Researcher: The target is a DUF4136 domain-containing protein from a Gemmatimonadota bacterium.

Target sequence: MTKKVVPLAKFLLALFLVTGCYYATPSSFLGGINSIGIPLPGNQTSEQSVADSLTEASLSAFSQEGRLRIADEEGADAILYLDILSVEDSFHPSAQSVDQYRFSVVVSVEIKAFEGPVLLKQYEATGWGTYEEDAEREQAIGKAVRMVVRDIIDRSTWTKTTPRRPYIPN

Starting minibinder sequence: DEFYDYLFDLLDKFDPEEIYYVLEYLVKNNFPENIVFLFARKHFRTEDDPVLREKAKKITLEYAKKKGPEAYEMAKAMFEELENQ

Co-folded model of the target and the binder:
Amino acid sequence: MTKKVVPLAKFLLALFLVTGCYYATPSSFLGGINSIGIPLPGNQTSEQSVADSLTEASLSAFSQEGRLRIADEEGADAILYLDILSVEDSFHPSAQSVDQYRFSVVVSVEIKAFEGPVLLKQYEATGWGTYEEDAEREQAIGKAVRMVVRDIIDRSTWTKTTPRRPYIPN
Amino acid sequence: DEFYDYLFDLLDKFDPEEIYYVLEYLVKNNFPENIVFLFARKHFRTEDDPVLREKAKKITLEYAKKKGPEAYEMAKAMFEELENQ
Repeated sequence: MTKKVVPLAKFLLALFLVTGCYYATPSSFLGGINSIGIPLPGNQTSEQSVADSLTEASLSAFSQEGRLRIADEEGADAILYLDILSVEDSFHPSAQSVDQYRFSVVVSVEIKAFEGPVLLKQYEATGWGTYEEDAEREQAIGKAVRMVVRDIIDRSTWTKTTPRRPYIPN
Repeated sequence: DEFYDYLFDLLDKFDPEEIYYVLEYLVKNNFPENIVFLFARKHFRTEDDPVLREKAKKITLEYAKKKGPEAYEMAKAMFEELENQ
């Protein structure tokens, strides 16, 4: 058995997070922009229904957040770029209940200000949902993409402040 | 300041047990609710074991109750949303 640094690593990690979280204040959502465009996701998979579900989840979550207006790409302060990198269904047997399948998705996420800096640098978010029968798979896809979108919202709450493009109504 | 980028890069490397450990630390040290709830949501999204998800939910609700009725109602609504997605 190797000597583990898990207790020390956890203490250092907790100390770092305490310092960071203690200085973290609620910031402007995505650096104080007023609007976001959400174009159709890119899709490296053969499953269009995942892209459709991700689009619906993204629009719903950003509308429910309420701090941003959903706008066309041409008029938005920033653009949410999504690219579905992979999907996977895996089998998860259960000794206690009916066997289940797990749908998983990996999505590349980036948010850029219109003709400006990156507000949320590219990262990969993962989501999952379980189902027992093929008829339930769409619900599992929905759960998976909502996990991805919730992660985006959480991360967007803590983005650094950037200069905002002035909104000029027509 | 790049602090938030570093925080999220670290969170991407945490497994559910590590996220729970941090959540427990934040709860015990009475950190601001927005940070506690962020880690509670991250744990819920990553933890496969429903028993362990309930454990994290429990400490989060107890923390929110001590913060006050508004925080408690916010925490309850958060978990209802997460559980019903």

Modeller: All structures and binding outcomes here are computed predictions, not experimental measurements.

Researcher: Does editing the binder with F31→Y + N84→D compromise predicted binding?

Modeller: No, it improves it, and both edits carry forward. Loop residue F31 lies against target V18 and Y22, whereas tyrosine, with its added hydroxyl, hydrogen-bonds to target T19. Position 84 goes from no lasting contact to grazing target K143. The hydrogen bond may help, but neither edit is tested alone.

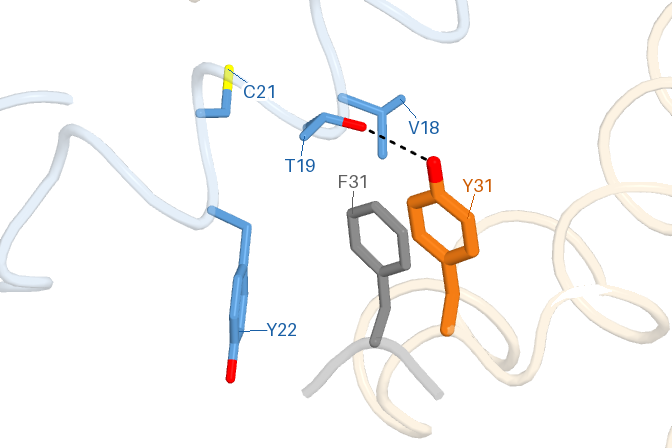
F31→Y, with the old side chain gray, the new one orange and target V18, T19, C21 and Y22 blue. In every panel, a dashed line is a polar contact in that particular model; the text goes by what most predictions agree on, which may be fewer bonds.

Researcher: Explain what L7→Y does to binding.

Modeller: It greatly impairs predicted binding. L7, in the binder's first helix, rests against target L17 and V18. With tyrosine there is no reliable bound structure, perhaps because a larger ring with a polar tip fits this greasy patch poorly. Leucine stays.

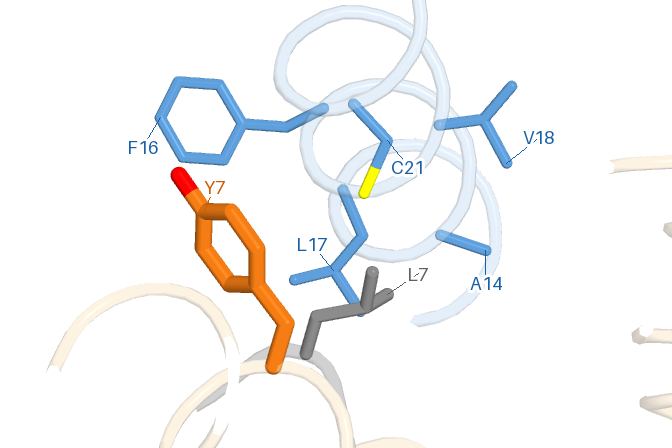
L7→Y beside target A14, F16, L17, V18 and C21.

Researcher: Should I expect F8→L + D12→E to leave binding intact, or change it?

Modeller: Expect a large change for the worse. In the first helix, F8 lies against target R155 and W158, while D12 forms a salt bridge with that same arginine. The edited binder cannot be placed with confidence. Glutamate preserves the charge, so its extra length or the missing aromatic ring may be responsible.

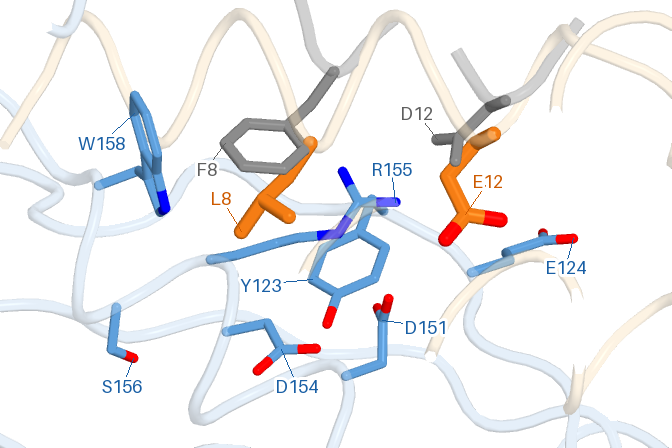
F8→L + D12→E laid onto the earlier pose, near target D154, R155 and W158.

Researcher: Tell me plainly whether K13→L + R53→K helps or harms.

Modeller: It harms predicted binding badly. K13 in the first helix only brushes target K10, and R53 in the fourth leans on target W128. Lysine lacks arginine's flat end group, which suits a tryptophan ring, but no dependable complex emerges to check that explanation.

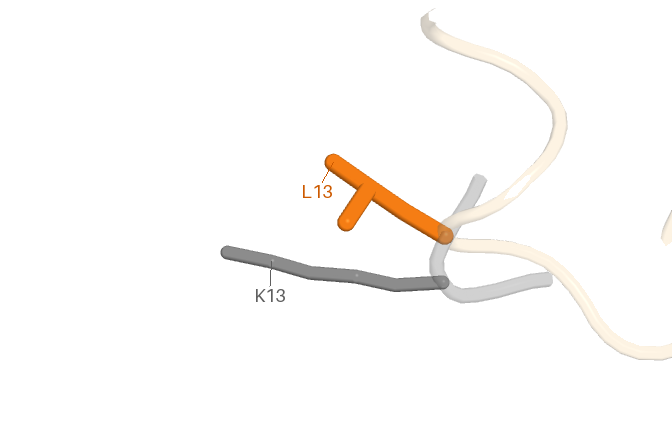
K13→L laid onto the earlier pose, with no target residue near enough to draw.

Researcher: Is complex formation favoured or disfavoured by L10→E + E17→R?

Modeller: Disfavoured, in the prediction. The binder's L10 covers target L13 and A14, and its E17, in the second helix, hydrogen-bonds to the backbone of target K4. The new arrangement is uncertain. A charge on a hydrophobic patch and an arginine beside a lysine could both be costly.

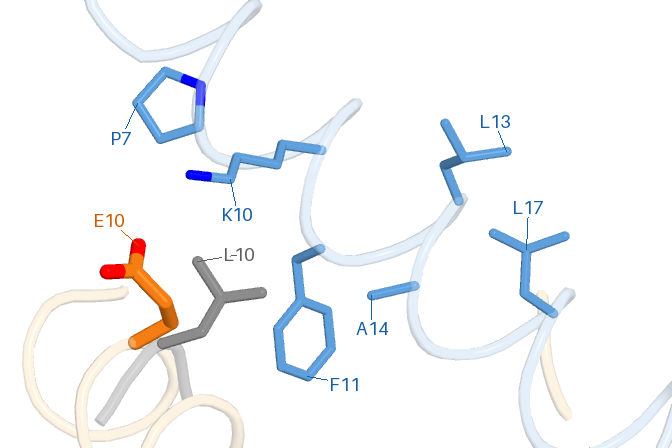
L10→E among target K10, L13, A14 and L17.

Researcher: Does Y6→L + F8→D compromise binding relative to the best design so far?

Modeller: Yes, predicted binding falls sharply. The first helix gives up two rings, Y6 against target L17 and F8 against target R155 and W158, and no convincing pose remains. Aspartate could in principle pair with the arginine, but probably cannot replace a broad nonpolar surface.

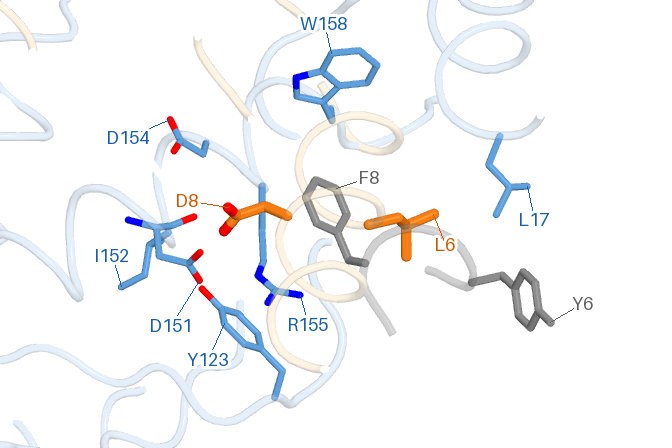
Y6→L + F8→D laid onto the earlier pose, near target L17, R155 and W158.

Researcher: Explain the effect of Y21→K + Q85→E.

Modeller: It strongly impairs modelled binding. Y21 in the second helix contacts target K3 and V6, while the binder's terminal Q85 meets target K143. The variant's placement is unresolved. Lysine near target K3 may be repelled, though the glutamate could share the blame.

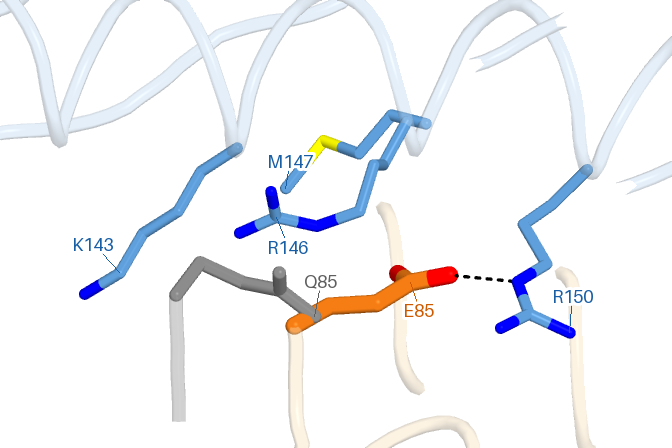
Q85→E near target K143, R146, M147 and R150.

Researcher: Should I expect K55→E + L82→E to change binding?

Modeller: Yes, expect a change for the better, and both edits are kept. Position 55, in the fourth helix, has no lasting target contact before or after. Position 82, in the fifth, goes from none to a light touch on target R150, where a negative charge plausibly helps. Elsewhere, binder N34 regains a contact with target W158, and binder Y31 loses its hydrogen bond, which therefore seems dispensable.

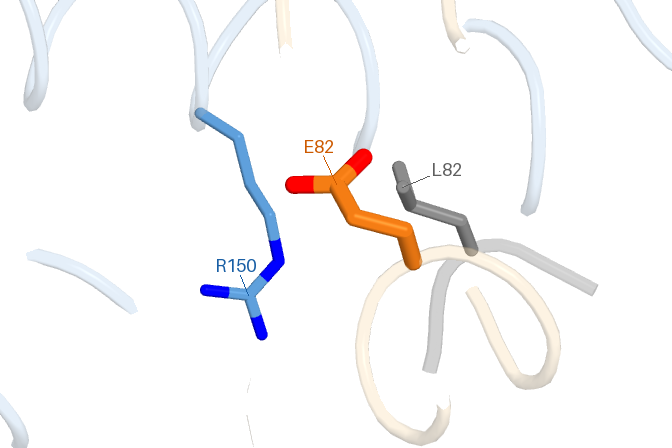
L82→E beside target R150.

Researcher: Plainly, does P32→A help or harm?

Modeller: It harms predicted binding severely. P32, in the loop before the binder's third helix, sits against target Y22, and the alanine version finds no trustworthy pose. Proline both packs well on aromatic rings and restricts the backbone, so either role could matter.

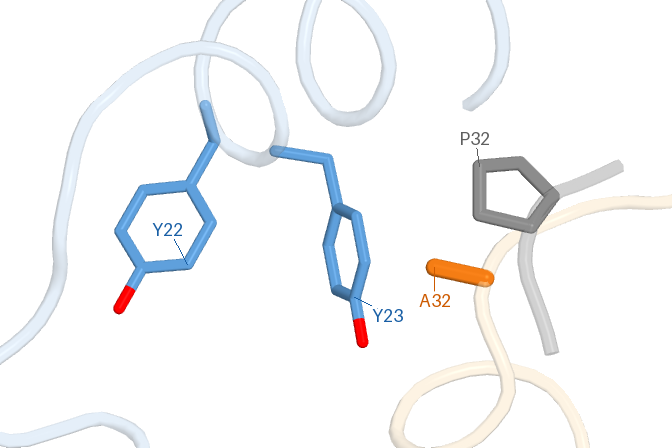
P32→A beside target Y22 and Y23.

Researcher: Is complex formation favoured or disfavoured by R45→K?

Modeller: It is predicted to be heavily disfavoured. From the third helix, R45 hydrogen-bonds to the backbone of target W128, lies along target M147 and R150, and forms a salt bridge with target D154. Lysine keeps the charge, yet the complex becomes uncertain. This suggests the site needs arginine's branched end, which can engage several partners at once.

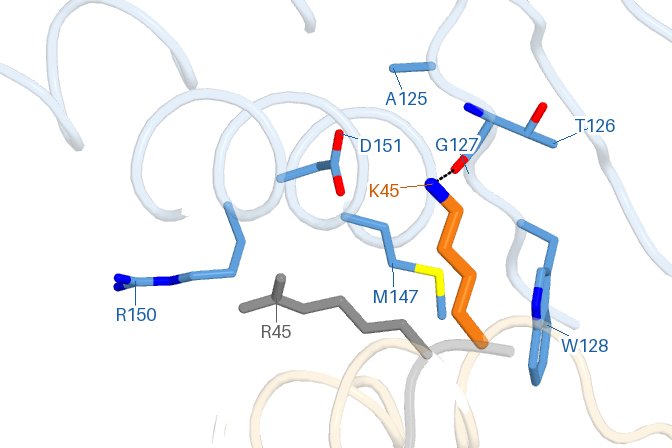
R45→K near target W128, M147, R150 and D151.

Researcher: Does N34→E + K42→F compromise binding?

Modeller: Yes, markedly, according to the prediction. Both sit in the third helix. Position 34 still contacts target W158. K42 lies close to the like-charged target R155, whereas phenylalanine just skims target D151 and D154. Removing that apparent repulsion may also remove a useful attraction to those acids, but the contacts do not settle the cause.

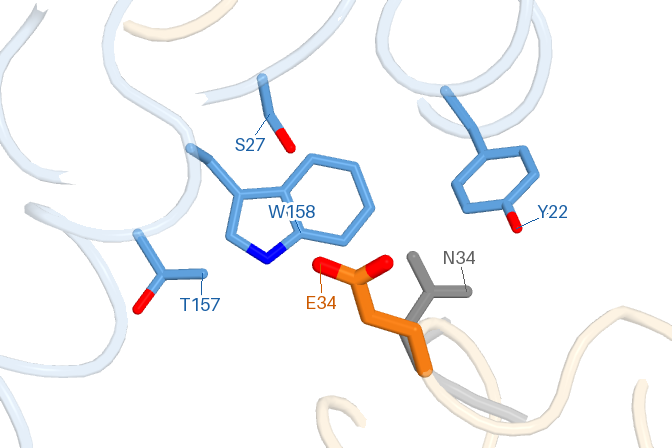
N34→E near target Y22, S27, T157 and W158.

Researcher: Explain what H43→Y does to binding.

Modeller: It greatly enhances predicted binding, giving the best design so far. Neither residue at this third-helix position makes a lasting target contact, so the contacts do not explain the gain. Tyrosine might stabilise the binder's own fold, but that is conjecture.

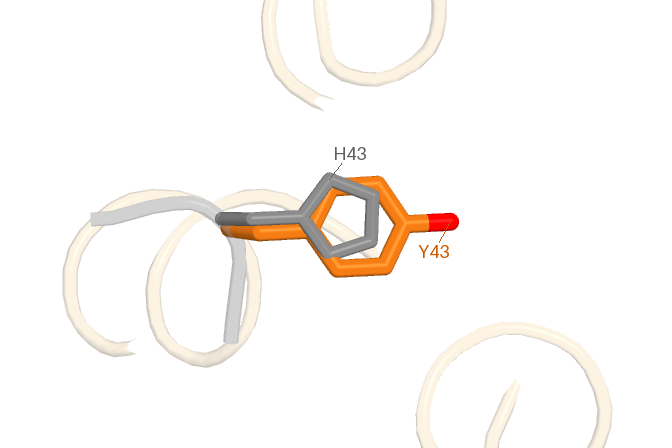
H43→Y, with no target residue near enough to draw.

Researcher: Should I expect Y4→I + E82→D to leave binding intact?

Modeller: No, expect it to worsen. Y4 in the first helix spans target C21, A24, W158 and K160, while the smaller isoleucine retains only C21 and W158. Binder E82 by now forms a salt bridge with target R150, which the shorter aspartate loses, merely grazing target K143. Reduced reach could matter at either position.

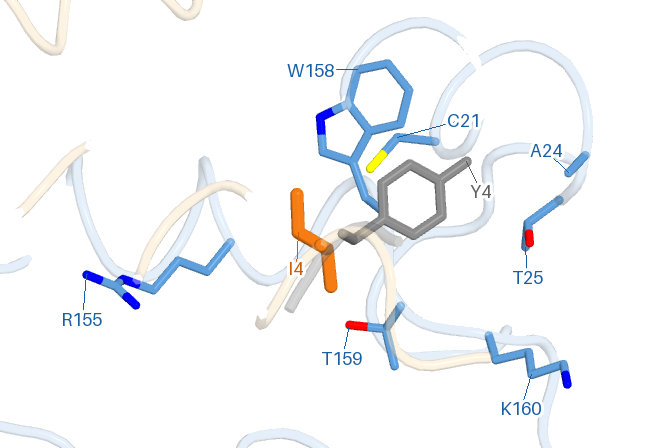
Y4→I among target C21, A24, W158 and K160.

Researcher: Tell me whether D1→N + F14→M helps or harms.

Modeller: It helps predicted binding, and both edits stay. Each loop position actually touches less: D1 rests on target K160, while asparagine only brushes it and target A24. F14 contacts target K10 and A14, while methionine just reaches that lysine. The benefit may be indirect, since binder L10 and E18 now meet target K10, and binder D48 hydrogen-bonds to target H92.

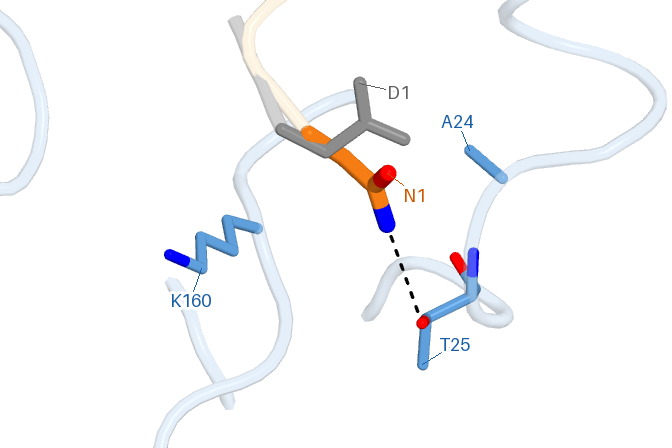
D1→N near target A24, T25 and K160.

Researcher: Does F8→L + N34→T favour or disfavour complex formation?

Modeller: It strongly disfavours the modelled complex. Binder F8 and N34 both touch target W158, with F8 also against target R155, and the variant has no credible bound pose. Leucine at position 8 has now fared poorly alongside different edits, which points towards the lost ring without isolating it.

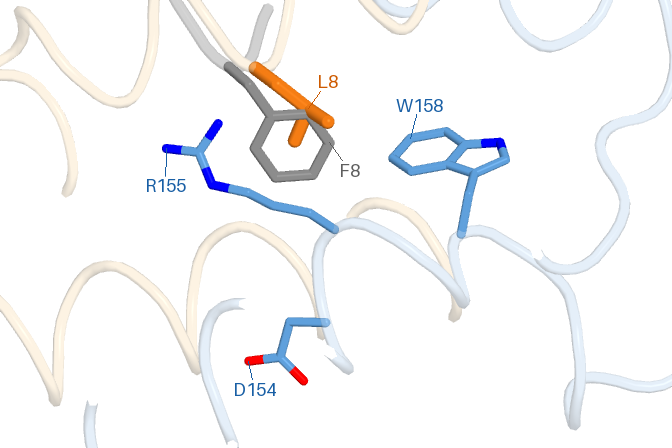
F8→L beside target D154, R155 and W158.

Researcher: Does L10→A + L38→A compromise binding relative to the best design so far?

Modeller: Yes, the predicted loss is large. Binder L10 spans target K10, L13, A14 and L17, and alanine holds none of them. In the third helix, position 38 keeps target D154 but loses target W158. The binder also shifts, pulling its V22 and Y25 off target F11 and its I35 off target V18. Leucine's bulk at one or both sites seems to keep it seated.

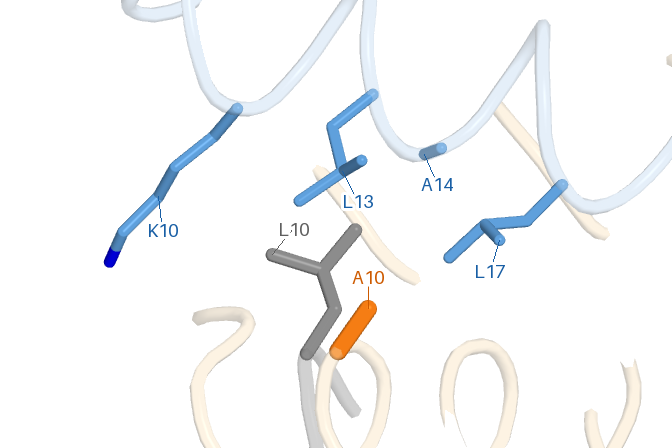
L10→A beside target K10, L13, A14 and L17.

Researcher: What does F8→P + I35→A do to binding?

Modeller: It impairs predicted binding drastically. Binder F8 contacts target R155 and W158, and I35 in the third helix bridges target V18 and W158. No clear docking arrangement survives. Both edits remove hydrophobic surface, and proline may also distort the first helix.

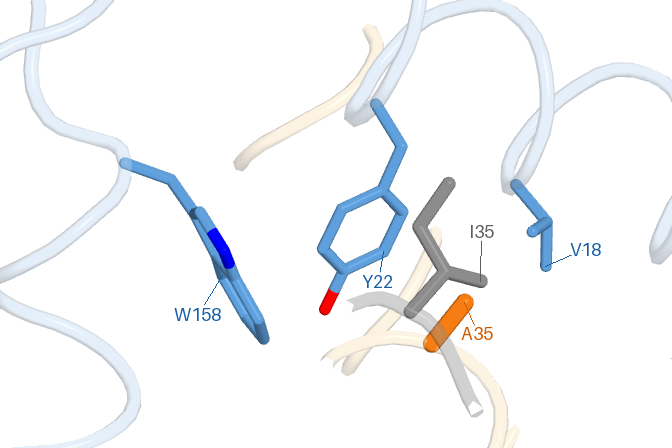
I35→A near target V18, Y22 and W158.

Researcher: Should I expect V27→L + E82→L to leave binding intact, or change it?

Modeller: Expect it to become much worse. Position 27, in the second helix, has no steady target contact either way. Leucine at 82 forfeits the salt bridge to target R150, and binder D48 lets go of target H92 and W128. That fits a preference for glutamate at 82, although the larger residue at 27 could disturb the fold.

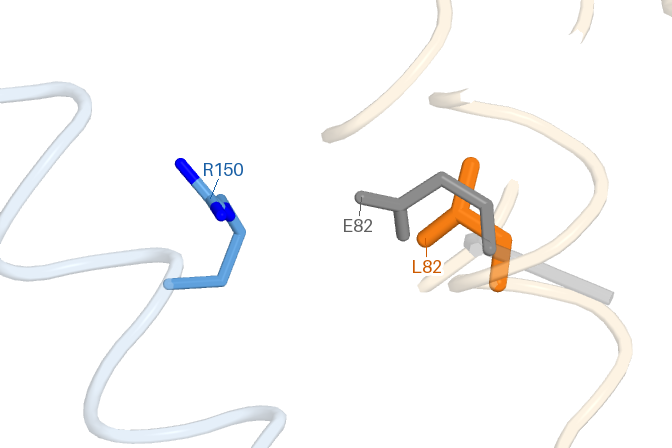
E82→L beside target R150.

Researcher: Which design is best overall?

Modeller: The one carrying D1→N + F14→M + F31→Y + H43→Y + K55→E + L82→E + N84→D. It is predicted to bind far better than the start, with a confidently modelled interface.

Its sequence: NEFYDYLFDLLDKMDPEEIYYVLEYLVKNNYPENIVFLFARKYFRTEDDPVLREEAKKITLEYAKKKGPEAYEMAKAMFEEEEDQ

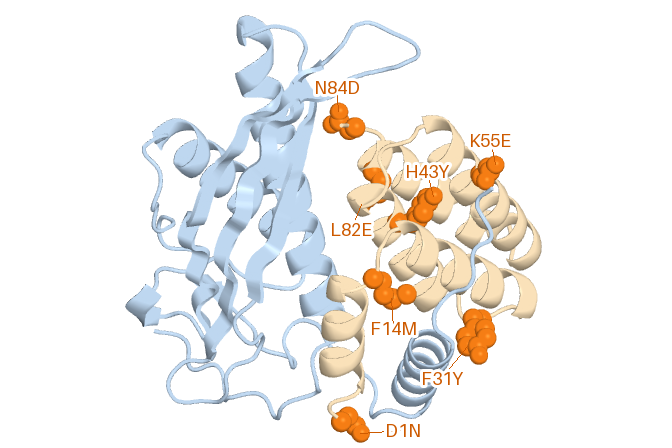
The final complex, with the target pale blue, the binder pale orange and side chains that differ from the start as orange spheres.

Researcher: What does this target want from a binder?

Modeller: The predictions favour hydrophobic cover along the target helix from K10 to Y22. The binder supplies leucines at 7 and 10 and proline at 32, supported by its F3, Y6, Y21, V22 and Y25. Around target W158, they favour aromatic rings at binder positions 4 and 8 and bulky aliphatic side chains at 35 and 38, though that evidence comes from paired edits.

On the polar side, they favour arginine at binder position 45, reaching target D154 and the W128 backbone, and probably glutamate at 82, facing target R150. Binder D12, D48 and D84 pair with target R155, R102 and R146 respectively. Tyrosine at 43 is strongly favoured despite making no steady contact.

The clearest edits to avoid are L7→Y, P32→A and R45→K, each predicted to be very damaging alone. Paired edits also argue against shrinking the main hydrophobic side chains or replacing them with charges.